# Fitting a minibinder to thioredoxin

A leucine sits on a surface loop of thioredoxin from *Peptoclostridium acidaminophilum*, beside a helix bearing an isoleucine and neighbouring arginines. This patch is the target for a series of variants of a 91-residue minibinder. Every structure and binding outcome here is a computed prediction, with nothing measured.

Target sequence: MSALLVEIDKDQFQAEVLEAEGYVLVDYFSDGCVPCKALMPDVEELAAKYEGKVAFRKFNTSSARRLAISQKILGLPTITLYKGGQKVEEVTKDDATRENIDAMIAKHVG

Starting binder: SDERLRQRALRMIKYIKGAVRFLQRLAAKLRGAARASFEEALNFLKDAAEEIEEDAQREPKAEAVSELKTIIEFLKTLNIKIIAHEARQAQ

Backbone model:
Amino acid sequence: MSALLVEIDKDQFQAEVLEAEGYVLVDYFSDGCVPCKALMPDVEELAAKYEGKVAFRKFNTSSARRLAISQKILGLPTITLYKGGQKVEEVTKDDATRENIDAMIAKHVG
Amino acid sequence: SDERLRQRALRMIKYIKGAVRFLQRLAAKLRGAARASFEEALNFLKDAAEEIEEDAQREPKAEAVSELKTIIEFLKTLNIKIIAHEARQAQ
Repeated sequence: MSALLVEIDKDQFQAEVLEAEGYVLVDYFSDGCVPCKALMPDVEELAAKYEGKVAFRKFNTSSARRLAISQKILGLPTITLYKGGQKVEEVTKDDATRENIDAMIAKHVG
Repeated sequence: SDERLRQRALRMIKYIKGAVRFLQRLAAKLRGAARASFEEALNFLKDAAEEIEEDAQREPKAEAVSELKTIIEFLKTLNIKIIAHEARQAQ
């Protein structure tokens, strides 16, 4: 089993997301977010689909509130696509569906 | 200067705490899942502001002001949403 959706913490965020040159998708969640957990299997399948094109990470906002604020994250789930450390597009809450996430990634990576 | 940044941050935090208290009272009039959702968001922003306050008193930085501006923008958005929910609930 390959863990393509990798959990990162605040100490890893700079290197894994902001300093990455390519595409990184961040799945923002919290421990109490039921819809976040329900979405994760779909995000894991998308991580496999886009392997080699997009690095997939998940980040727990409950343990790093200031970082979430600095990235303009409040509603959950939020799925944010980064390129070269800059936000490109994101989908949040009810818009964070497998279909919308897939479409968002395909639009930018082809 | 550091003292100007500290005073600016502390003024913004005072505003944020007042706005959170006001919006918490407004959200308390809502029922069900909407109330819980707004209360959770307001508590998150309050806690973030308190973390920023602790750091700003010790070592103020421009990042603190930027983060506080973001919290204020979130509060403006929550205000609009809470008012809209209150209006629908009253009908």

The binder's second and third helices face the target's loop residue L74 and its helix residues R65, R66 and I69. Every edit is made to the working design, the best binder so far.

## Along the second helix

Binder L45 rests against target L74, and binder I52 against target R66. Is L45M + I52Q predicted to help, hurt or do neither? It hurts badly, and the starting binder stays. The model cannot place this design reliably, so no contacts explain the loss.

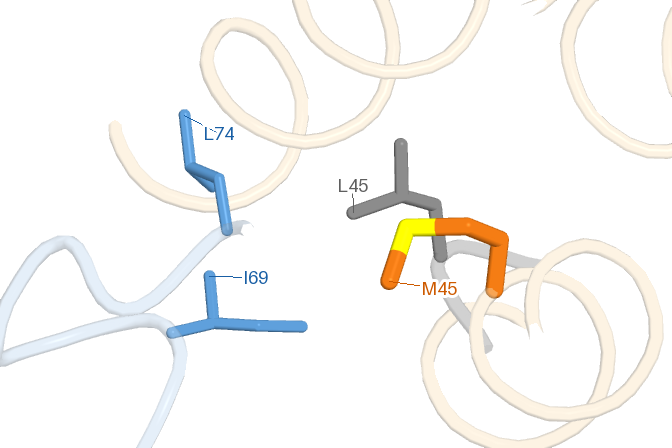
L45M near target I69 and L74, with the old side chain gray, the new one orange and target residues blue. Only one of the repeated predictions is pictured each time, with dashes for its possible hydrogen bonds; the discussion ignores those that don't recur across predictions.

Binder E67 forms a salt bridge with target R66, while A56 has no steady partner. Would switching to A56L + E67L improve predicted binding? No, it is a sideways move and is not kept. The new L67 lies against target R66, I69 and S70, so added packing may offset the lost charge pair.

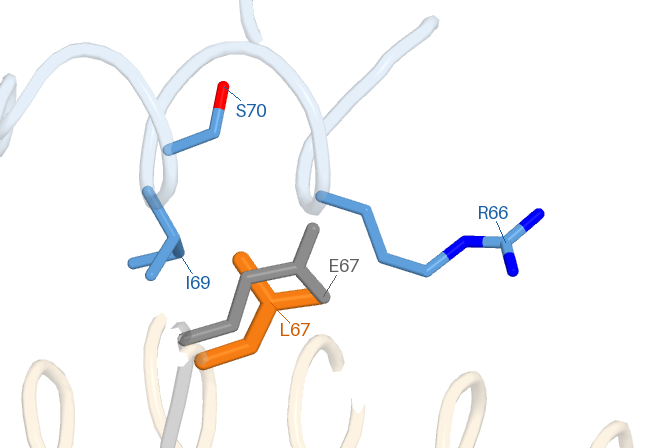
E67L beside target R66, I69 and S70.

Binder D47 touches target R65 and pairs with its charge; I83 makes no lasting contact. Does D47L + I83R favour or disfavour modelled binding? It favours it, and both edits enter the working design. L47 still touches target R65, and R83 stays clear of the target. Leucine may suit the hydrocarbon stem of the target's arginine, though neither edit is tested alone.

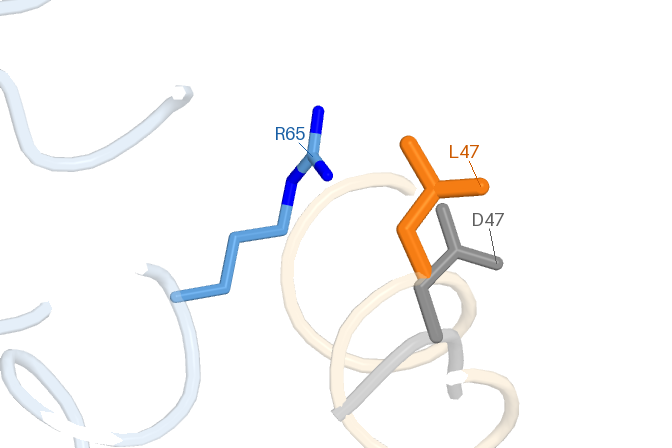
D47L beside target R65.

Binder S37 grazes target K93, L47 leans on target R65, and D55 pairs with target R66. Could S37W + L47W + D55Y cost the binder some grip? Yes, the predicted grip loosens greatly, and the edits are dropped. W37 reaches target G75 and K93, while W47 and Y55 meet the same arginines as before. The lost salt bridge may matter, as may binder K81 now approaching the like charge of target K93.

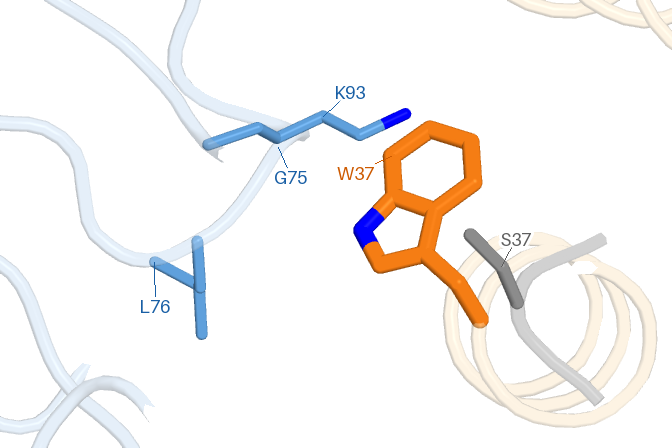
S37W with target G75, L76 and K93.

Binder F44 nestles among target T61, R65, I69 and L74. Nearby, A48 brushes target R65, R66 and I69, and I52 touches target R66. Does F44N + A48R + I52E make a weaker binder in the model? Yes, far weaker, so it is set aside. The binder docks differently, with N44 against target V34, R48 just reaching it and E52 out of contact. Replacing so much nonpolar surface with polar groups probably undermines the original fit.

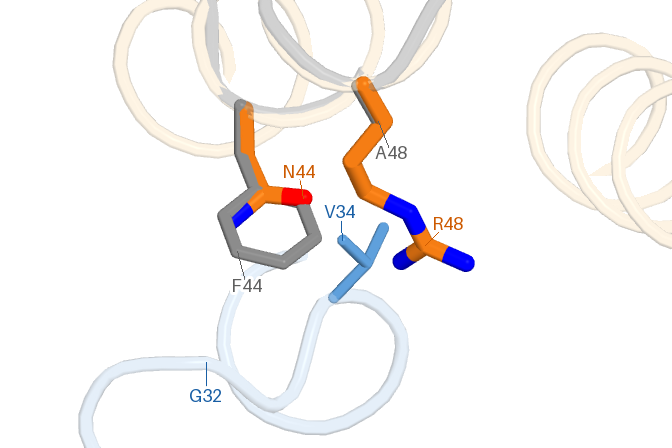
F44N + A48R near target G32 and V34, with the old binder laid onto the new pose.

## Where the third helix meets the target's helix

Binder I52 and T70 sit against target R66 and I69, respectively. Good or bad for predicted binding: I52W + T70M? Very bad, and the working design stands. Both replacements keep their partners, but binder A41 and F44 lose target L74. The added bulk may lever the second helix away from the loop.

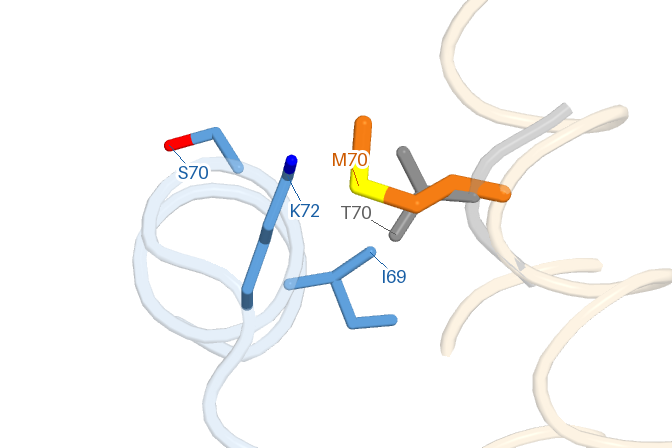
T70M with target I69, S70 and K72.

Binder E51 touches target R65 and R66, forming a salt bridge with the former. E67 bridges to target R66 and touches target I69, while Q57 has no steady partner. Should E51D + Q57D + E67L help, hurt or be neutral? It is predicted to be neutral and is not kept. D51 retains its partners, and L67 meets target I69 and S70. Binder E59 now pairs with target R66 while binder L78 leaves target L74, so gains and losses may cancel.

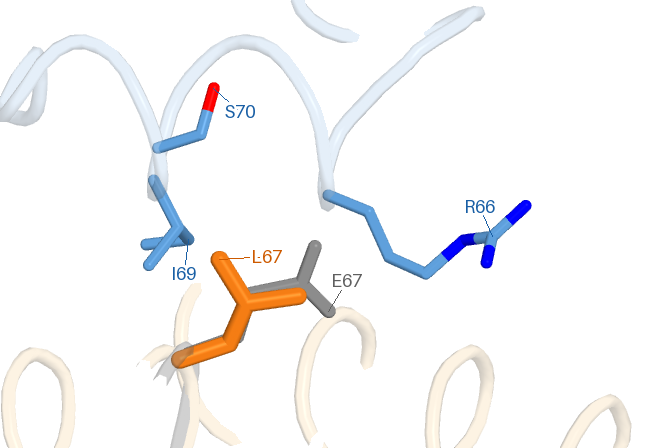
E67L near target R66, I69 and S70.

Binder S1 and K14 lie off the interface, whereas E67 contacts target R66 and I69. Would trading the working design for S1N + K14R + E67L improve computed binding? No, it is a setback and is discarded. L67 touches target R66, I69 and S70, binder A48 gains target R65, and binder E51 loses target R66. These shifts do not clearly explain the decline.

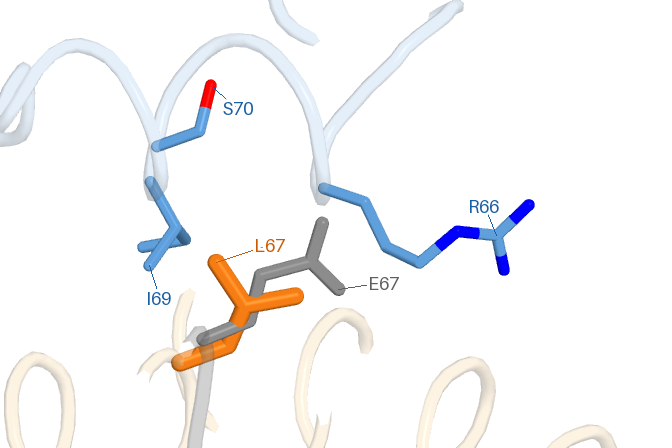
E67L facing target R66, I69 and S70.

Binder A62 has no regular contact, and E67 again starts against target R66 and I69. Does the model favour or disfavour A62E + E67L? Neither, it seems, so nothing carries forward. E62 stays free, L67 lies on target R66, I69 and S70, and binder E51 slips off target R66. Leucine's packing again looks like an even trade for glutamate's salt bridge.

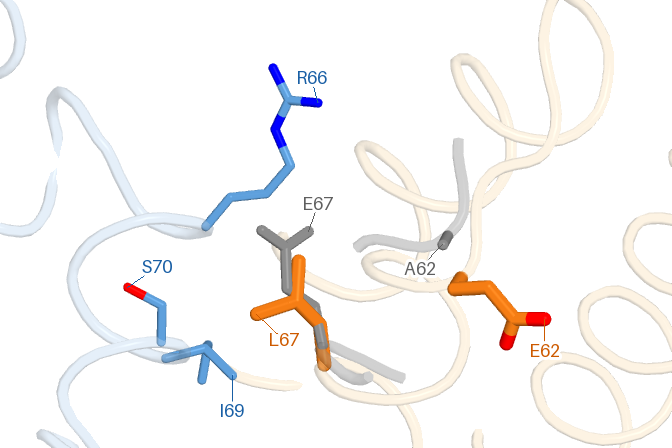
A62E + E67L with target R66, I69 and S70.

Binder I71 presses on target I69, and L78 on target L74. Could I71M + L78V loosen the predicted grip? No, it stays much as before, and so does the working design, which takes neither edit. M71 keeps its partner, while the shorter V78 scarcely reaches the loop. Binder F44 also loses target T61 and binder F74 loses target I69, suggesting some slack in these contacts.

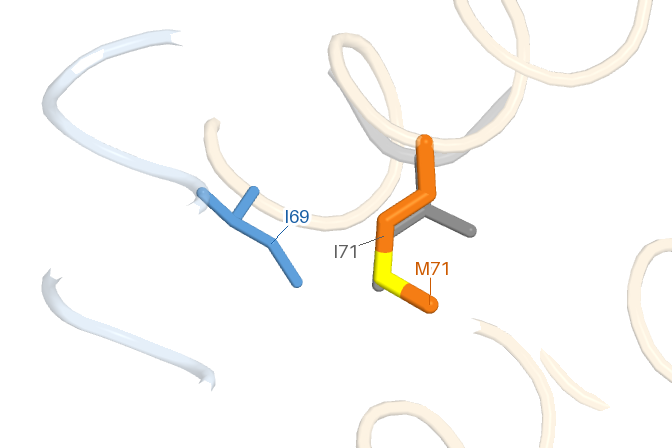
I71M beside target I69.

## From the arginines to the loops

Binder E51 lies against target R65 and R66, bridging to R65, while E50 has no steady partner. Does E50Q + E51D weaken predicted binding? No, it strengthens it slightly, and both edits are kept. D51 holds the same partners, Q50 has none, and binder L78 loses target L74. The contacts offer no clear reason for this small gain.

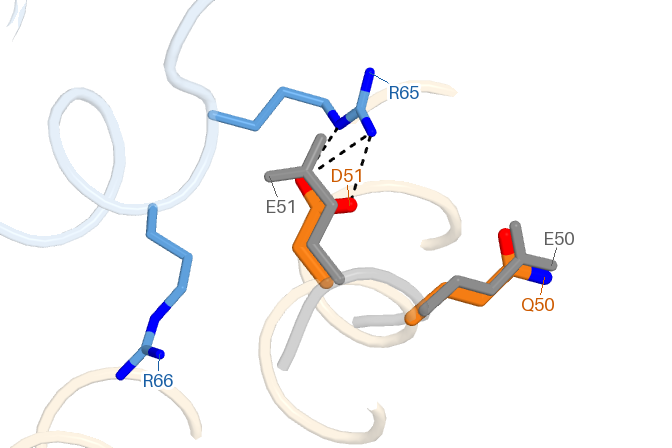
E50Q + E51D with target R65 and R66.

Binder F44 spans target T61, R65, I69 and L74, and L47 rests on target R65. Is F44M + L47D good or bad for modelled binding? Very bad, and it is dropped. M44 keeps only target R65 and L74. D47 gains a salt bridge to target R65, but binder D51 loses its own. Flexible methionine may replace the broad ring poorly, and the aspartates may compete for the same arginine.

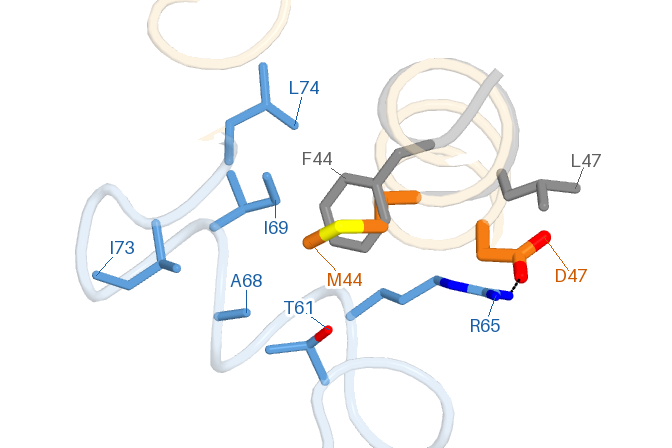
F44M + L47D among target T61, R65, A68, I69, I73 and L74.

Binder E40 has no lasting contact, A41 touches target L74, and E67 meets target R66 and I69. How would you rate E40K + A41E + E67L: helpful, harmful or neutral? It is predicted to help, and all three edits join the working design. K40 hydrogen-bonds to the backbone of target G32. E41 keeps target L74 and adds a salt bridge to target K93, while L67 covers target R66, I69 and S70. Binder F44 also gains target A68, and L78 regains target L74. Since earlier designs with E67L show no gain, the new polar links to the loops are a plausible, though unisolated, cause.

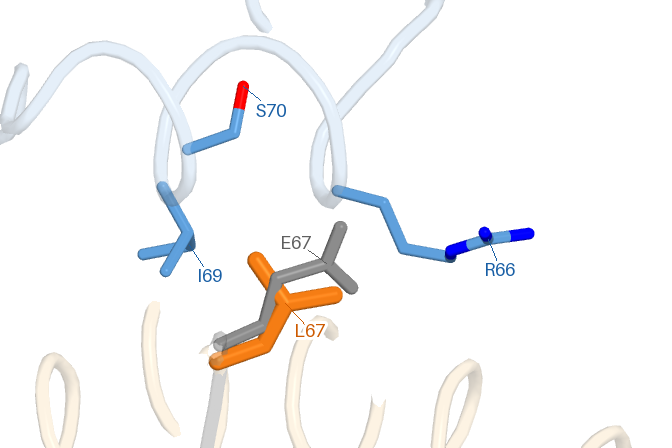
E67L alongside target R66, I69 and S70.

Binder D51 pairs with target R65 and touches target R66; T70 sits on target I69. Would adopting D51E + T70G improve predicted binding? No, it is a slight setback and is left behind. E51 keeps the salt bridge, but G70 hardly reaches target I69, and binder K40 loses its hydrogen bond. Glycine offers no side chain for packing and tends to destabilize helices, either of which could contribute.

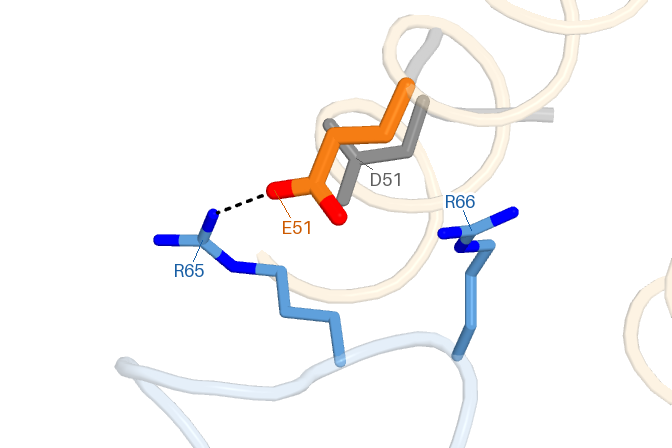
D51E beside target R65 and R66.

Binder E41 engages target L74 and K93, L67 covers target R66, I69 and S70, and E63 is unpartnered. Does E41Y + E63N + L67Q favour or disfavour computed binding? It disfavours it, and the edits are not kept. Y41 touches target L74 and G75 but cannot form the salt bridge. Q67 hydrogen-bonds to target R66, which N63 only skims. Binder S37 and K40 lose their hydrogen bonds, so weaker loop links and reduced packing may share the blame.

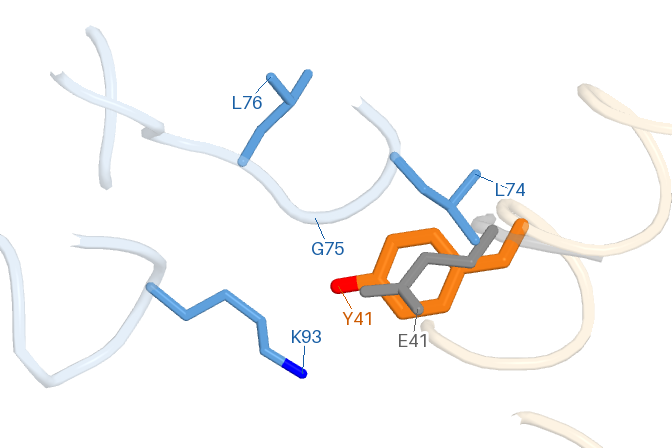
E41Y with target L74, G75, L76 and K93.

Binder E41 meets target L74 and K93, and D55 pairs with target R66. Between them, F44 lies among target T61, R65, A68, I69 and L74. Could E41T + F44N + D55W cost some grip? Yes, the modelled grip loosens sharply, and the working design stays. T41 and W55 touch target L74 and R66, respectively, without salt bridges, and N44 merely grazes target R65. Every design lacking F44 fares far worse, which suggests the ring matters, although it never changes alone.

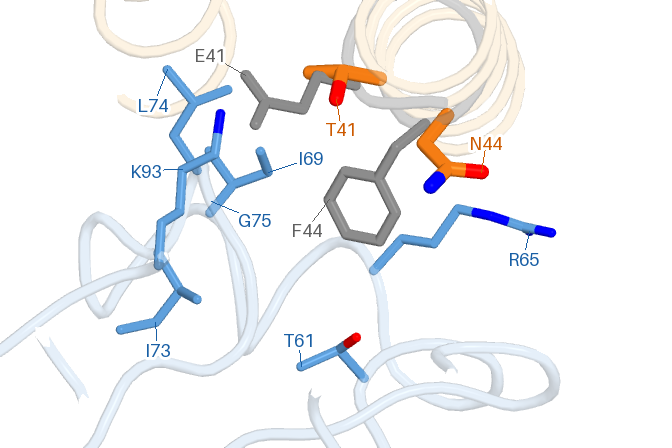
E41T + F44N among target T61, R65, I69, I73, L74, G75 and K93.

Binder L47 touches target R65, D51 engages target R65 and R66, and H85 has no steady contact. Does L47K + D51E + H85E make a weaker binder? No, predicted binding is about unchanged, and the edits are not adopted. K47 lies against target R65 despite their like charges, E51 keeps the salt bridge, and E85 stays free. Lysine's long hydrocarbon stem may stand in for leucine.

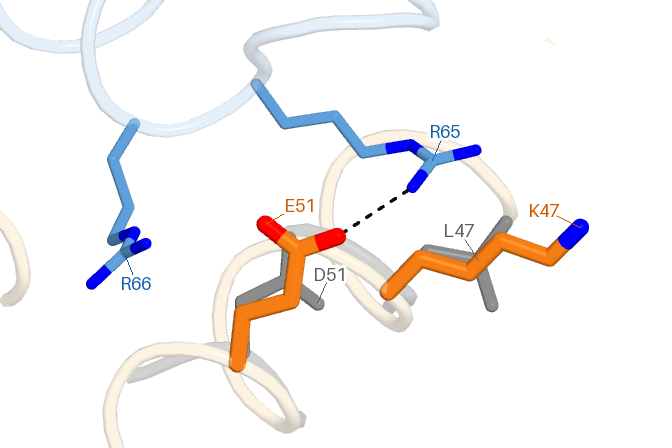
L47K + D51E with target R65 and R66.

## The whole interface

The best design carries E40K + A41E + D47L + E50Q + E51D + E67L + I83R. It is predicted to bind far better than the start, with a confidently modelled interface.

Final binder: SDERLRQRALRMIKYIKGAVRFLQRLAAKLRGAARASFEKELNFLKLAAQDIEEDAQREPKAEAVSLLKTIIEFLKTLNIKIRAHEARQAQ

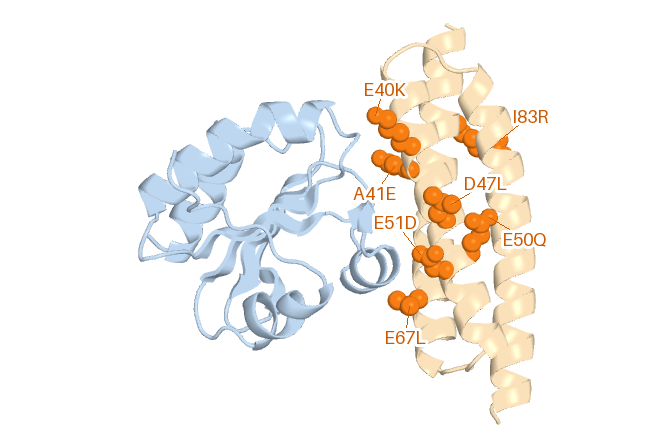
The final complex, with the target pale blue, the binder pale orange and side chains that differ from the start as orange spheres.

The predictions favour a nonpolar centre over target I69 and L74, built around binder F44 with L45, A48, I71 and F74 alongside. At target R65 and R66, they favour packing from binder L47 and I52 beside the acids D51 and D55. Binder position 67 accepts leucine or glutamate, and positions 71 and 78 tolerate modest nonpolar swaps. At the loops, the favoured design links binder K40 to the backbone of target G32, and binder S37 and E41 to target K93.

Because the edits come in groups, the cautions are inferences. The predictions argue against giving up the ring at binder position 44, putting polar or very bulky side chains at 52, and trading the salt bridges at 41 and 55 for aromatic bulk.